# Tuning a nanobody against a Bacteroidota protein

The target is a thiamine-binding protein domain-containing protein from Bacteroidota, possibly just one domain of it.

Target sequence: MEKQVTAEMSFFPVQTGDYKSEINKAIEIIRGFNLEYKIGLLSTTVRGDQTLIFKMVYKVFSSMDEQCKFVLSVKYSNLPL

Starting nanobody: QVQLQESGGGLVQAGDSLRLSCTTSGSISRFKAVGWFRQAPGEEREFGASIFSSGKINYADSVKGRFTISRDNAKNTVYLQMNSLKAEDTAVYYCAAERARSPSPFTTTLYWGQGTQVTVSS

Computed backbone of the complex, before any changes:
């Protein structure tokens, strides 16, 4: 009965000289959810329960909003595996 | 099976120090990263600190400068030294680990310990 969602996320810090640190913070937020993830070269893919996926994306945005300016790009899919 | 056991929690006063330990079942070399998350009552679980097999270390801004994560491979243990504790550090502290080799080439997840309570009274 759980709805499964996949999110492909790219986090782009801007106006900072320490962009790798900001990316690492965003990744650690993602890792702390009870979701399956894969950290790739250009993006992080996350899959799991629909409610938890959207909660995770909100948490990444709201937490990083306190840290730096950024662009967060997200693609969502409801395709079955 | 992966098992993580936290210890070292307790009740302390603001300004005190505590050292948490996370002991892994079997060799710690199986893990790409081991770290600490915490959850205060009524709040979501929050990242604290992590240490990677490469030696890379990440801290949340809220603990940076006060907490130090370290690893002892011979004891299969990761430590969190918590100094200058504040009331807002009160939480259940969870050890979490990411395996170095994922059985799935496309997904992984963290393994979690049971948690240890840290209470900081003012």
């Amino acid at each position: 009965m759980e709805k499964q969602v996949t999110a492909e996320m790219s986090f782009f810090p801007v106006q900072t000289g320490d962009y790798k640190s900001e990316i690492n913070k965003a990744i650690e937020i993602i890792r702390g959810f009870n979701l399956e993830y894969k950290i790739g070269l250009l993006s992080t893919t996350v899959r799991g329960d629909q409610t938890l996926i959207f909660k995770m994306v909100y948490k990444v945005f709201s937490s990083m909003d306190e840290q730096c300016k950024f662009v967060l790009s997200v693609k969502y899919s409801n395709l079955p595996l | 099976q992966v098992q993580l056991q936290e210890s070292g929690g307790g009740l302390v006063q603001a300004g005190d120090s505590l050292r948490l330990s996370c002991t892994t079942s079997g060799s710690i070399s199986r893990f790409k990263a081991v770290g600490w998350f915490r959850q205060a009552p009524g709040e979501e679980r929050e990242f604290g600190a992590s240490i990677f097999s490469s030696g890379k270390i990440n801290y949340a801004d809220s603990v940076k400068g006060r907490f130090t994560i370290s690893r002892d491979n011979a004891k299969n243990t990761v430590y969190l030294q918590m100094n200058s504790l504040k009331a807002e550090d009160t939480a259940v502290y969870y050890c979490a680990a990411e395996r170095a080799r994922s059985p799935s080439p496309f997904t992984t997840t963290l393994y979690w310990g049971q948690g240890t309570q840290v209470t900081v009274s003012s």

Both chains are numbered sequentially, without an antibody numbering scheme. The target site spans helical Glu28, Arg31, Gly32 and Lys55, a loop from Phe33 to Leu35, and strand residues Glu36 to Ile39 and Thr45 to Arg47.

All structures and effects on binding here are a model's presumably reasonable guesses, not measurements. Each trial alters the reference, meaning the best design so far. The first reference is the starting nanobody, which the model cannot place reliably on the target.

## Trial 1: K32R

The K32R variant shows reduced predicted binding. This CDR1 swap keeps the positive charge, and neither version docks reliably, so no contact explains the drop.

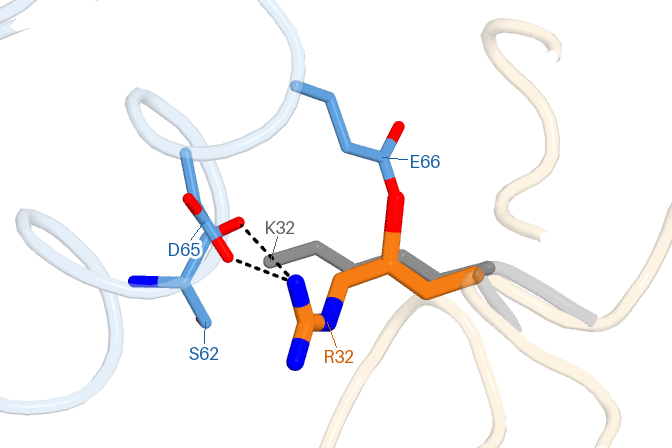
K32R near target Ser62, Asp65 and Glu66, with the old binder laid onto the new pose (old side chain gray, new orange, target residues blue). Each close-up shows one of several predicted models, with close polar atoms joined by dashes; some don't hold up in repeat predictions, and the text doesn't count them.

## Trial 2: L110K

Judged against the reference, L110K confers diminished predicted binding. A charge replaces a hydrophobic side chain in CDR3, and the placement stays uncertain.

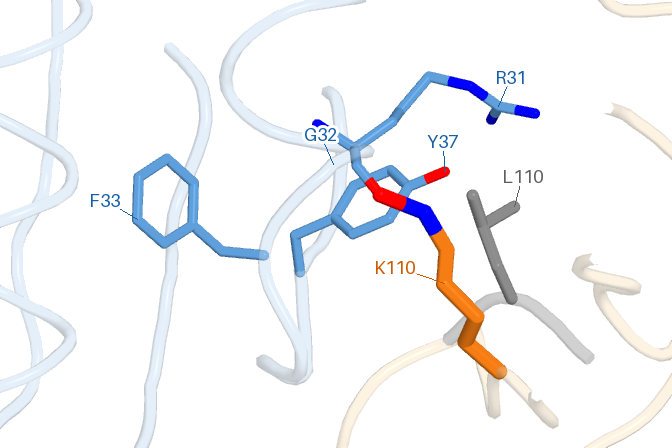
L110K with target Arg31, Gly32, Phe33 and Tyr37.

## Trial 3: K56G, T107S, T108V, T109N

Predicted affinity for the K56G, T107S, T108V and T109N variant goes down. CDR2 loses a lysine and CDR3 its run of threonines, but no dependable interface emerges.

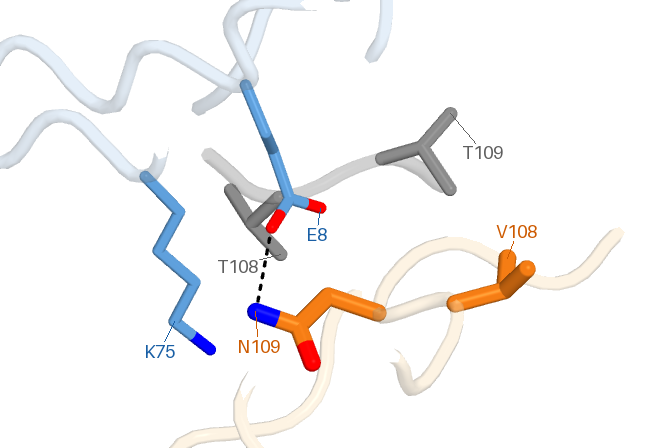
T108V and T109N near target Glu8 and Lys75, with the old binder laid onto the new pose.

## Trial 4: F52V

With F52V, the binder is expected to bind more weakly than the reference. CDR2 gives up an aromatic ring, and the docking remains unresolved.

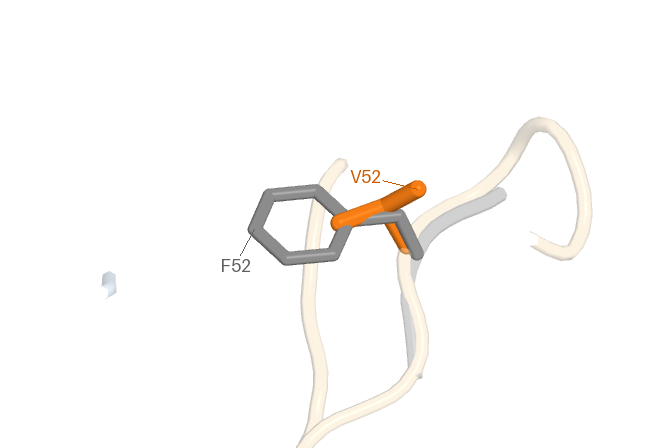
F52V, with no target residue close enough to draw.

## Trial 5: T109V

Modelled binding with T109V worsens. Valine resembles threonine in shape but lacks its hydroxyl; whether that matters in CDR3 is unclear without a settled complex.

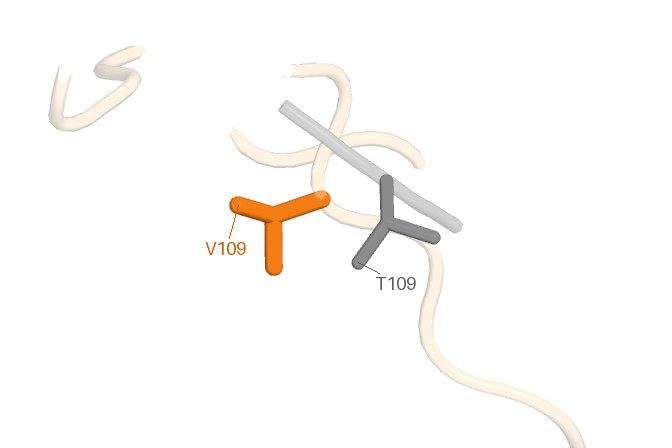
T109V, with no target residue within drawing range.

## Trial 6: S50P, T108Q, T109N, L110G

Against the reference, the S50P, T108Q, T109N and L110G variant loses on predicted affinity. Proline restricts the CDR2 backbone and glycine loosens CDR3, but no swap can be singled out.

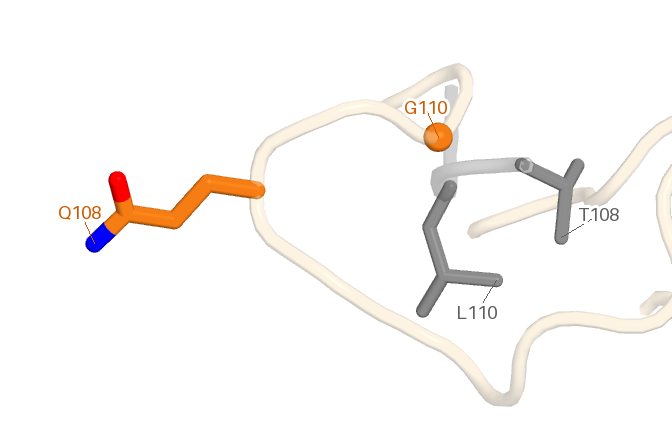
T108Q and L110G, with no target residue near enough to show.

## Trial 7: F106D

The F106D variant shows reduced binding in the model. A small acid replaces a CDR3 ring, with no trustworthy contacts before or after.

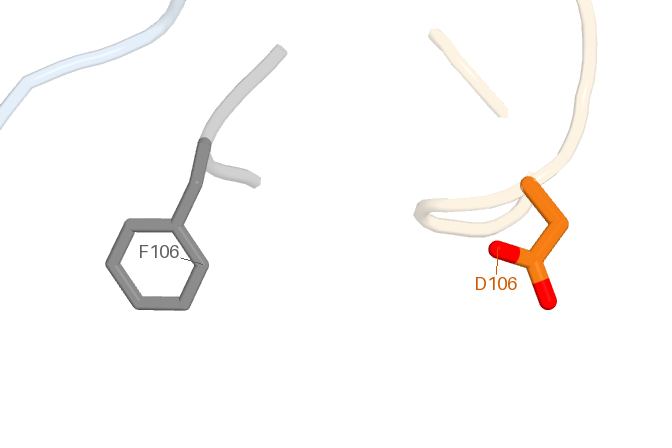
F106D, with no target residue close enough to draw.

## Trial 8: T107H

Judged against the reference, T107H confers weaker computed binding. An imidazole at this CDR3 position leaves the nanobody without a defined docking site.

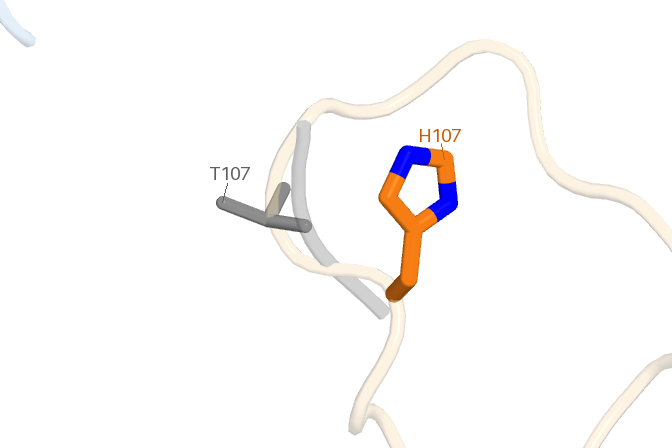
T107H, with no target residue within drawing range.

## Trial 9: T108Y

Predicted affinity for the T108Y variant falls. The added bulk in CDR3 yields no reliable placement, so the starting nanobody remains the reference.

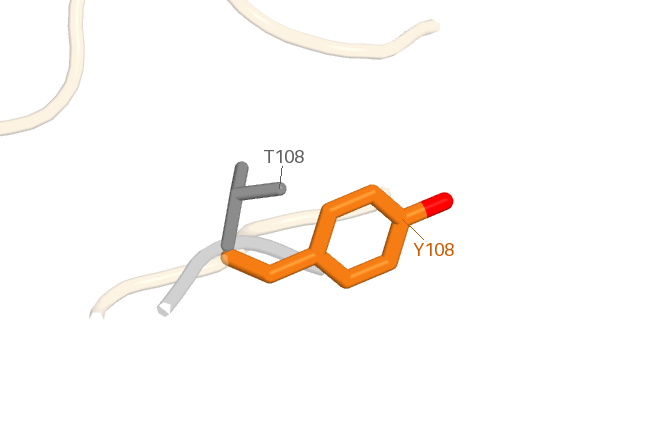
T108Y, with no target residue near enough to show.

## Trial 10: K32R, F52Y, P105G, F106W

With K32R, F52Y, P105G and F106W together, the binder is predicted to bind more strongly than the reference. A well-defined complex now appears.

Binder Trp106 lies against target Glu36, Tyr37, Lys38, Thr45 and Arg47, a strand surface whose long side chains suit a broad ring. Binder Tyr52 rests against target Glu28 and hydrogen-bonds to it, which phenylalanine's side chain cannot do. Binder Gly105 only grazes target Tyr37 and Lys38, while binder Arg32 sits near the like charge of target Arg31.

K32R alone was unfavorable, and no swap can take sole credit. All four carry forward.

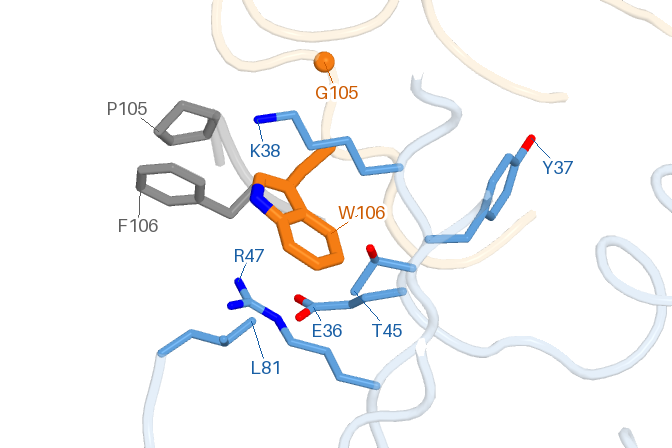
F106W and P105G with target Glu36, Tyr37, Lys38, Thr45 and Arg47.

## Trial 11: Y52F, K56R, W106F, T107I

Modelled binding with Y52F, K56R, W106F and T107I worsens sharply, and the docking becomes uncertain again. The variant removes the Tyr52 hydroxyl and shrinks the Trp106 ring. It also replaces binder Lys56, which hydrogen-bonded to target Asn24, and binder Thr107, which paired backbone to backbone with target Tyr37. The aromatic reversions are plausible causes, but neither is isolated.

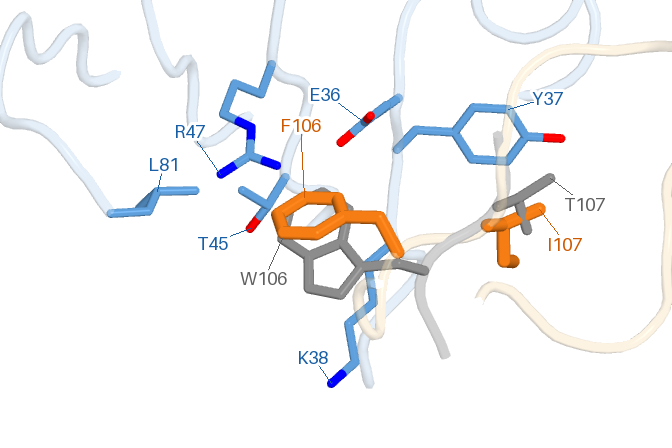
W106F and T107I with target Glu36, Tyr37, Lys38, Thr45 and Arg47.

## Trial 12: S104Y

Against the reference, the S104Y variant loses heavily on predicted affinity. Ser104 in CDR3 made a backbone hydrogen bond with target Lys38, and with tyrosine the complex is no longer well defined. The bulky ring may disturb the loop shape behind that bond.

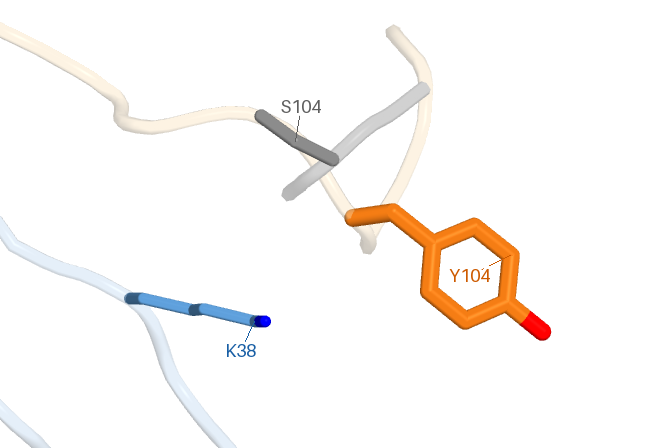
S104Y with target Lys38.

## Trial 13: N58R

The N58R variant shows greatly reduced predicted binding. Asn58 in CDR2 nestled against target Glu28 and hydrogen-bonded to it. Arginine looks like a natural partner for glutamate, yet reliable docking is lost, perhaps because it is too long for the space.

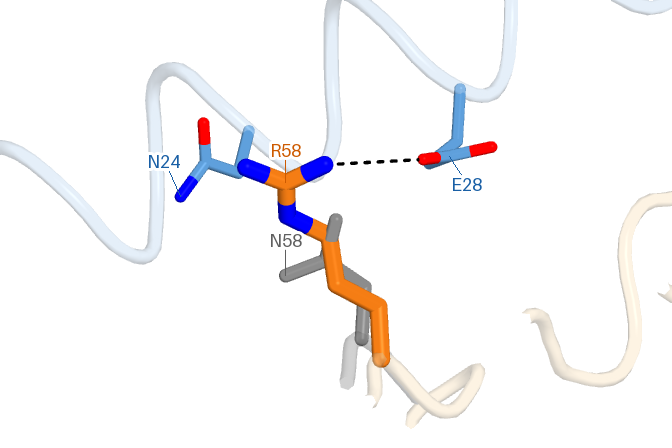
N58R with target Asn24 and Glu28.

## Trial 14: T109W

Judged against the reference, T109W confers much improved predicted binding. Thr109 in CDR3 only brushed target Asn34, whereas tryptophan hydrogen-bonds to the backbone of target Arg31, presumably through its indole NH.

The interface shifts as well. Binder Phe47 moves from target Glu28 to Gly32, and binder Ser50 switches its hydrogen bond from target Glu28 to Arg31. Binder Tyr52 gains contact with that arginine, while binder Asp61 leaves target Lys25. The large ring seems to reseat the nanobody on the helix, and this variant becomes the reference.

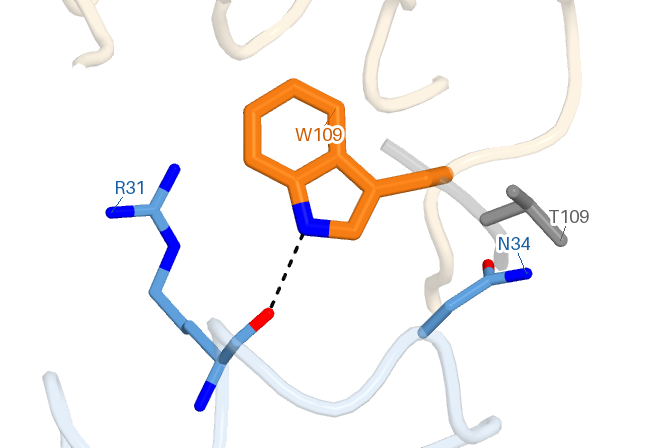
T109W with target Arg31 and Asn34.

## Trial 15: Y52V

Predicted affinity for the Y52V variant drops steeply. Binder Tyr52 lay against target Glu28 and Arg31 and hydrogen-bonded to both; valine, short and nonpolar, keeps no lasting contact. Binder Ser50 also loses its bond to target Arg31, and binder Arg99 its salt bridge to target Glu36, suggesting that the tyrosine steadies the wider interface.

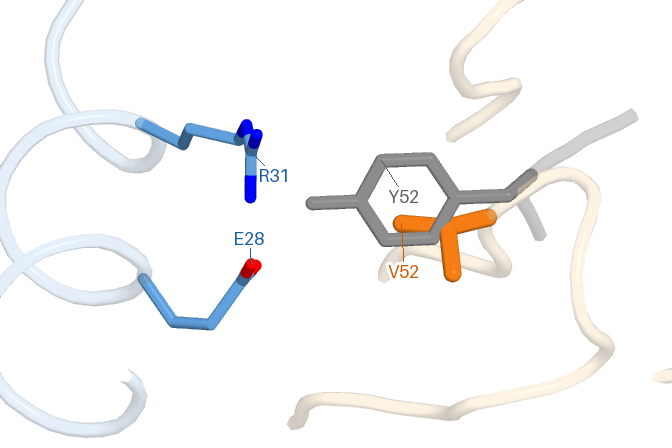
Y52V with target Glu28 and Arg31.

## Trial 16: R32L, N58Q, R99Y, T108S

With R32L, N58Q, R99Y and T108S, the binder is expected to bind more weakly than the reference. Leu32 removes a possible repulsion from target Arg31, but also a hydrogen bond to target Tyr37. Binder Gln58 still touches target Glu28 without hydrogen-bonding, and Tyr99 in CDR3 gives up the salt bridge to target Glu36.

Binder Ser108 stays against target Glu36 but loses threonine's bond to the target Leu35 backbone. The bond from binder Ser50 to target Arg31 goes too. Any of these polar losses could contribute.

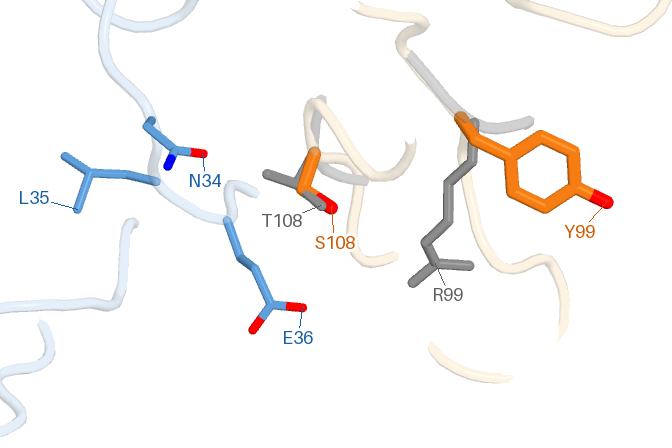
T108S and R99Y with target Asn34, Leu35 and Glu36.

## Trial 17: T107I

Modelled binding with T107I improves greatly. Like threonine, isoleucine pairs its backbone with target Tyr37 and rests against that residue. Meanwhile, binder Arg101 takes over from Arg99 in the salt bridge to target Glu36.

These similar contacts do not fully explain the gain. Isoleucine keeps the strand-friendly beta branch and may offer the tyrosine a better hydrophobic surface. The swap carries forward, a reminder that a losing combination such as trial 11 can hide a useful change.

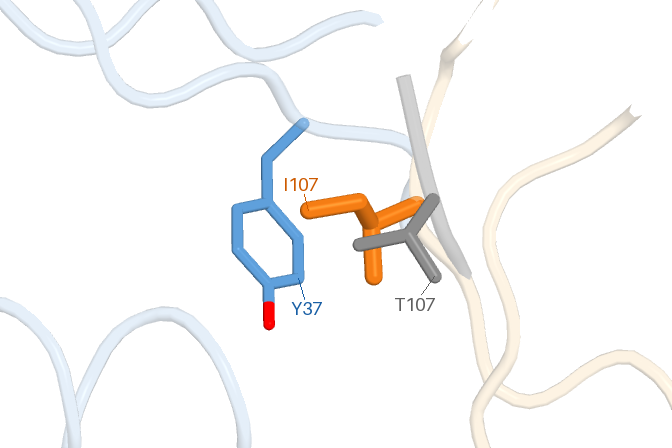
T107I with target Tyr37.

## Trial 18: S104Y

Against the updated reference, the S104Y variant loses badly on predicted affinity. As in trial 12, the complex becomes uncertain, and with it the backbone bond from binder residue 104 to target Lys38. Gains elsewhere apparently do not make room for this ring.

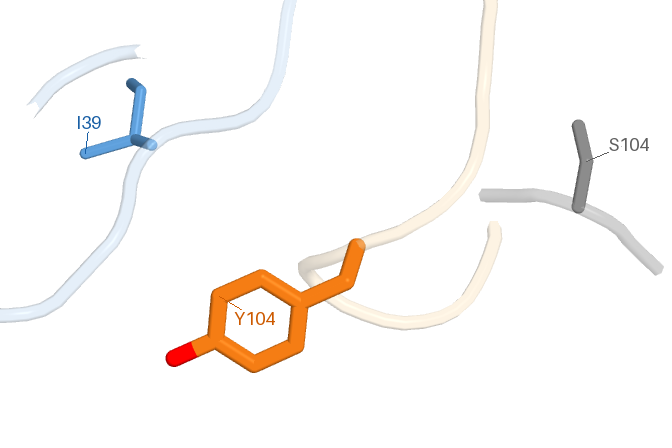
S104Y near target Ile39, with the variant laid onto the earlier design's pose.

## Trial 19: R32K, K56L, I107L, T108A

The R32K, K56L, I107L and T108A variant shows far weaker predicted binding. Binder Lys32 keeps the like charge near target Arg31 but loses the hydrogen bond to target Tyr37. Binder Leu56 drops lysine's marginal contact with target Glu28, while Leu107 preserves the contacts with target Tyr37.

Binder Ala108 still touches target Glu36 but has no hydroxyl for the target Leu35 backbone, and binder Ser50 again lets go of target Arg31. The lost bonds echo trial 16, though their separate costs are unknown.

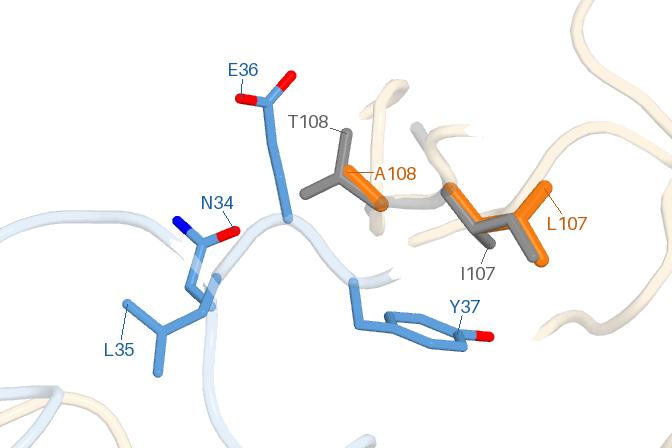
I107L and T108A with target Asn34, Leu35, Glu36 and Tyr37.

## The resulting design

The best design comes from trial 17 and carries K32R, F52Y, P105G, F106W, T107I and T109W. It has a confidently modelled interface and is predicted to bind far better than the start.

Final sequence: QVQLQESGGGLVQAGDSLRLSCTTSGSISRFRAVGWFRQAPGEEREFGASIYSSGKINYADSVKGRFTISRDNAKNTVYLQMNSLKAEDTAVYYCAAERARSPSGWITWLYWGQGTQVTVSS

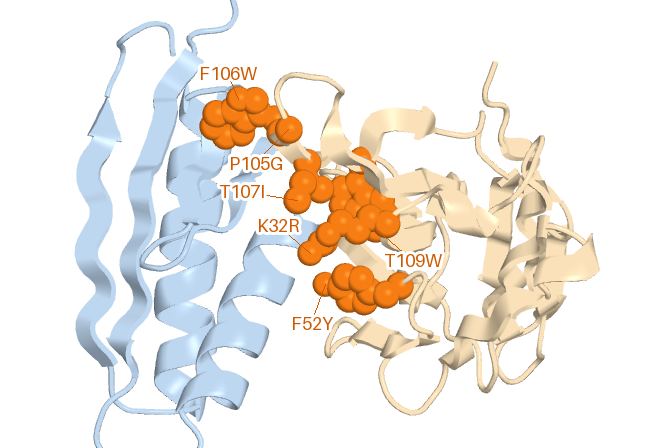
The final complex, with the target pale blue, the binder pale orange and the changed side chains as orange spheres.

## What this target wants

Along the target's strand, the predictions favor a CDR3 with broad Trp106 across the surface and hydrophobic, branched Ile107 paired with target Tyr37. Beside them, small Ser104 holds target Lys38, Thr108 bonds to the target Leu35 backbone, and Arg101 meets target Glu36.

At the helix, they favor well-sized hydrogen-bonding side chains: binder Tyr52 and Asn58 for target Glu28, and binder Ser50, Tyr52 and Trp109 for target Arg31. Binder Glu98 forms a salt bridge with that arginine and, like binder Arg32, hydrogen-bonds to target Tyr37. The framework adds contacts the trials leave untested: binder Glu44 with target Lys55, binder Phe47 with target Gly32, and binder Trp112 with target Asn34.

The predictions argue against a bulky ring at binder position 104, a longer side chain at 58 and a small nonpolar one at 52. More tentatively, since the swaps came in groups, they discourage giving up the hydrogen bonds of binder Arg32 and Thr108.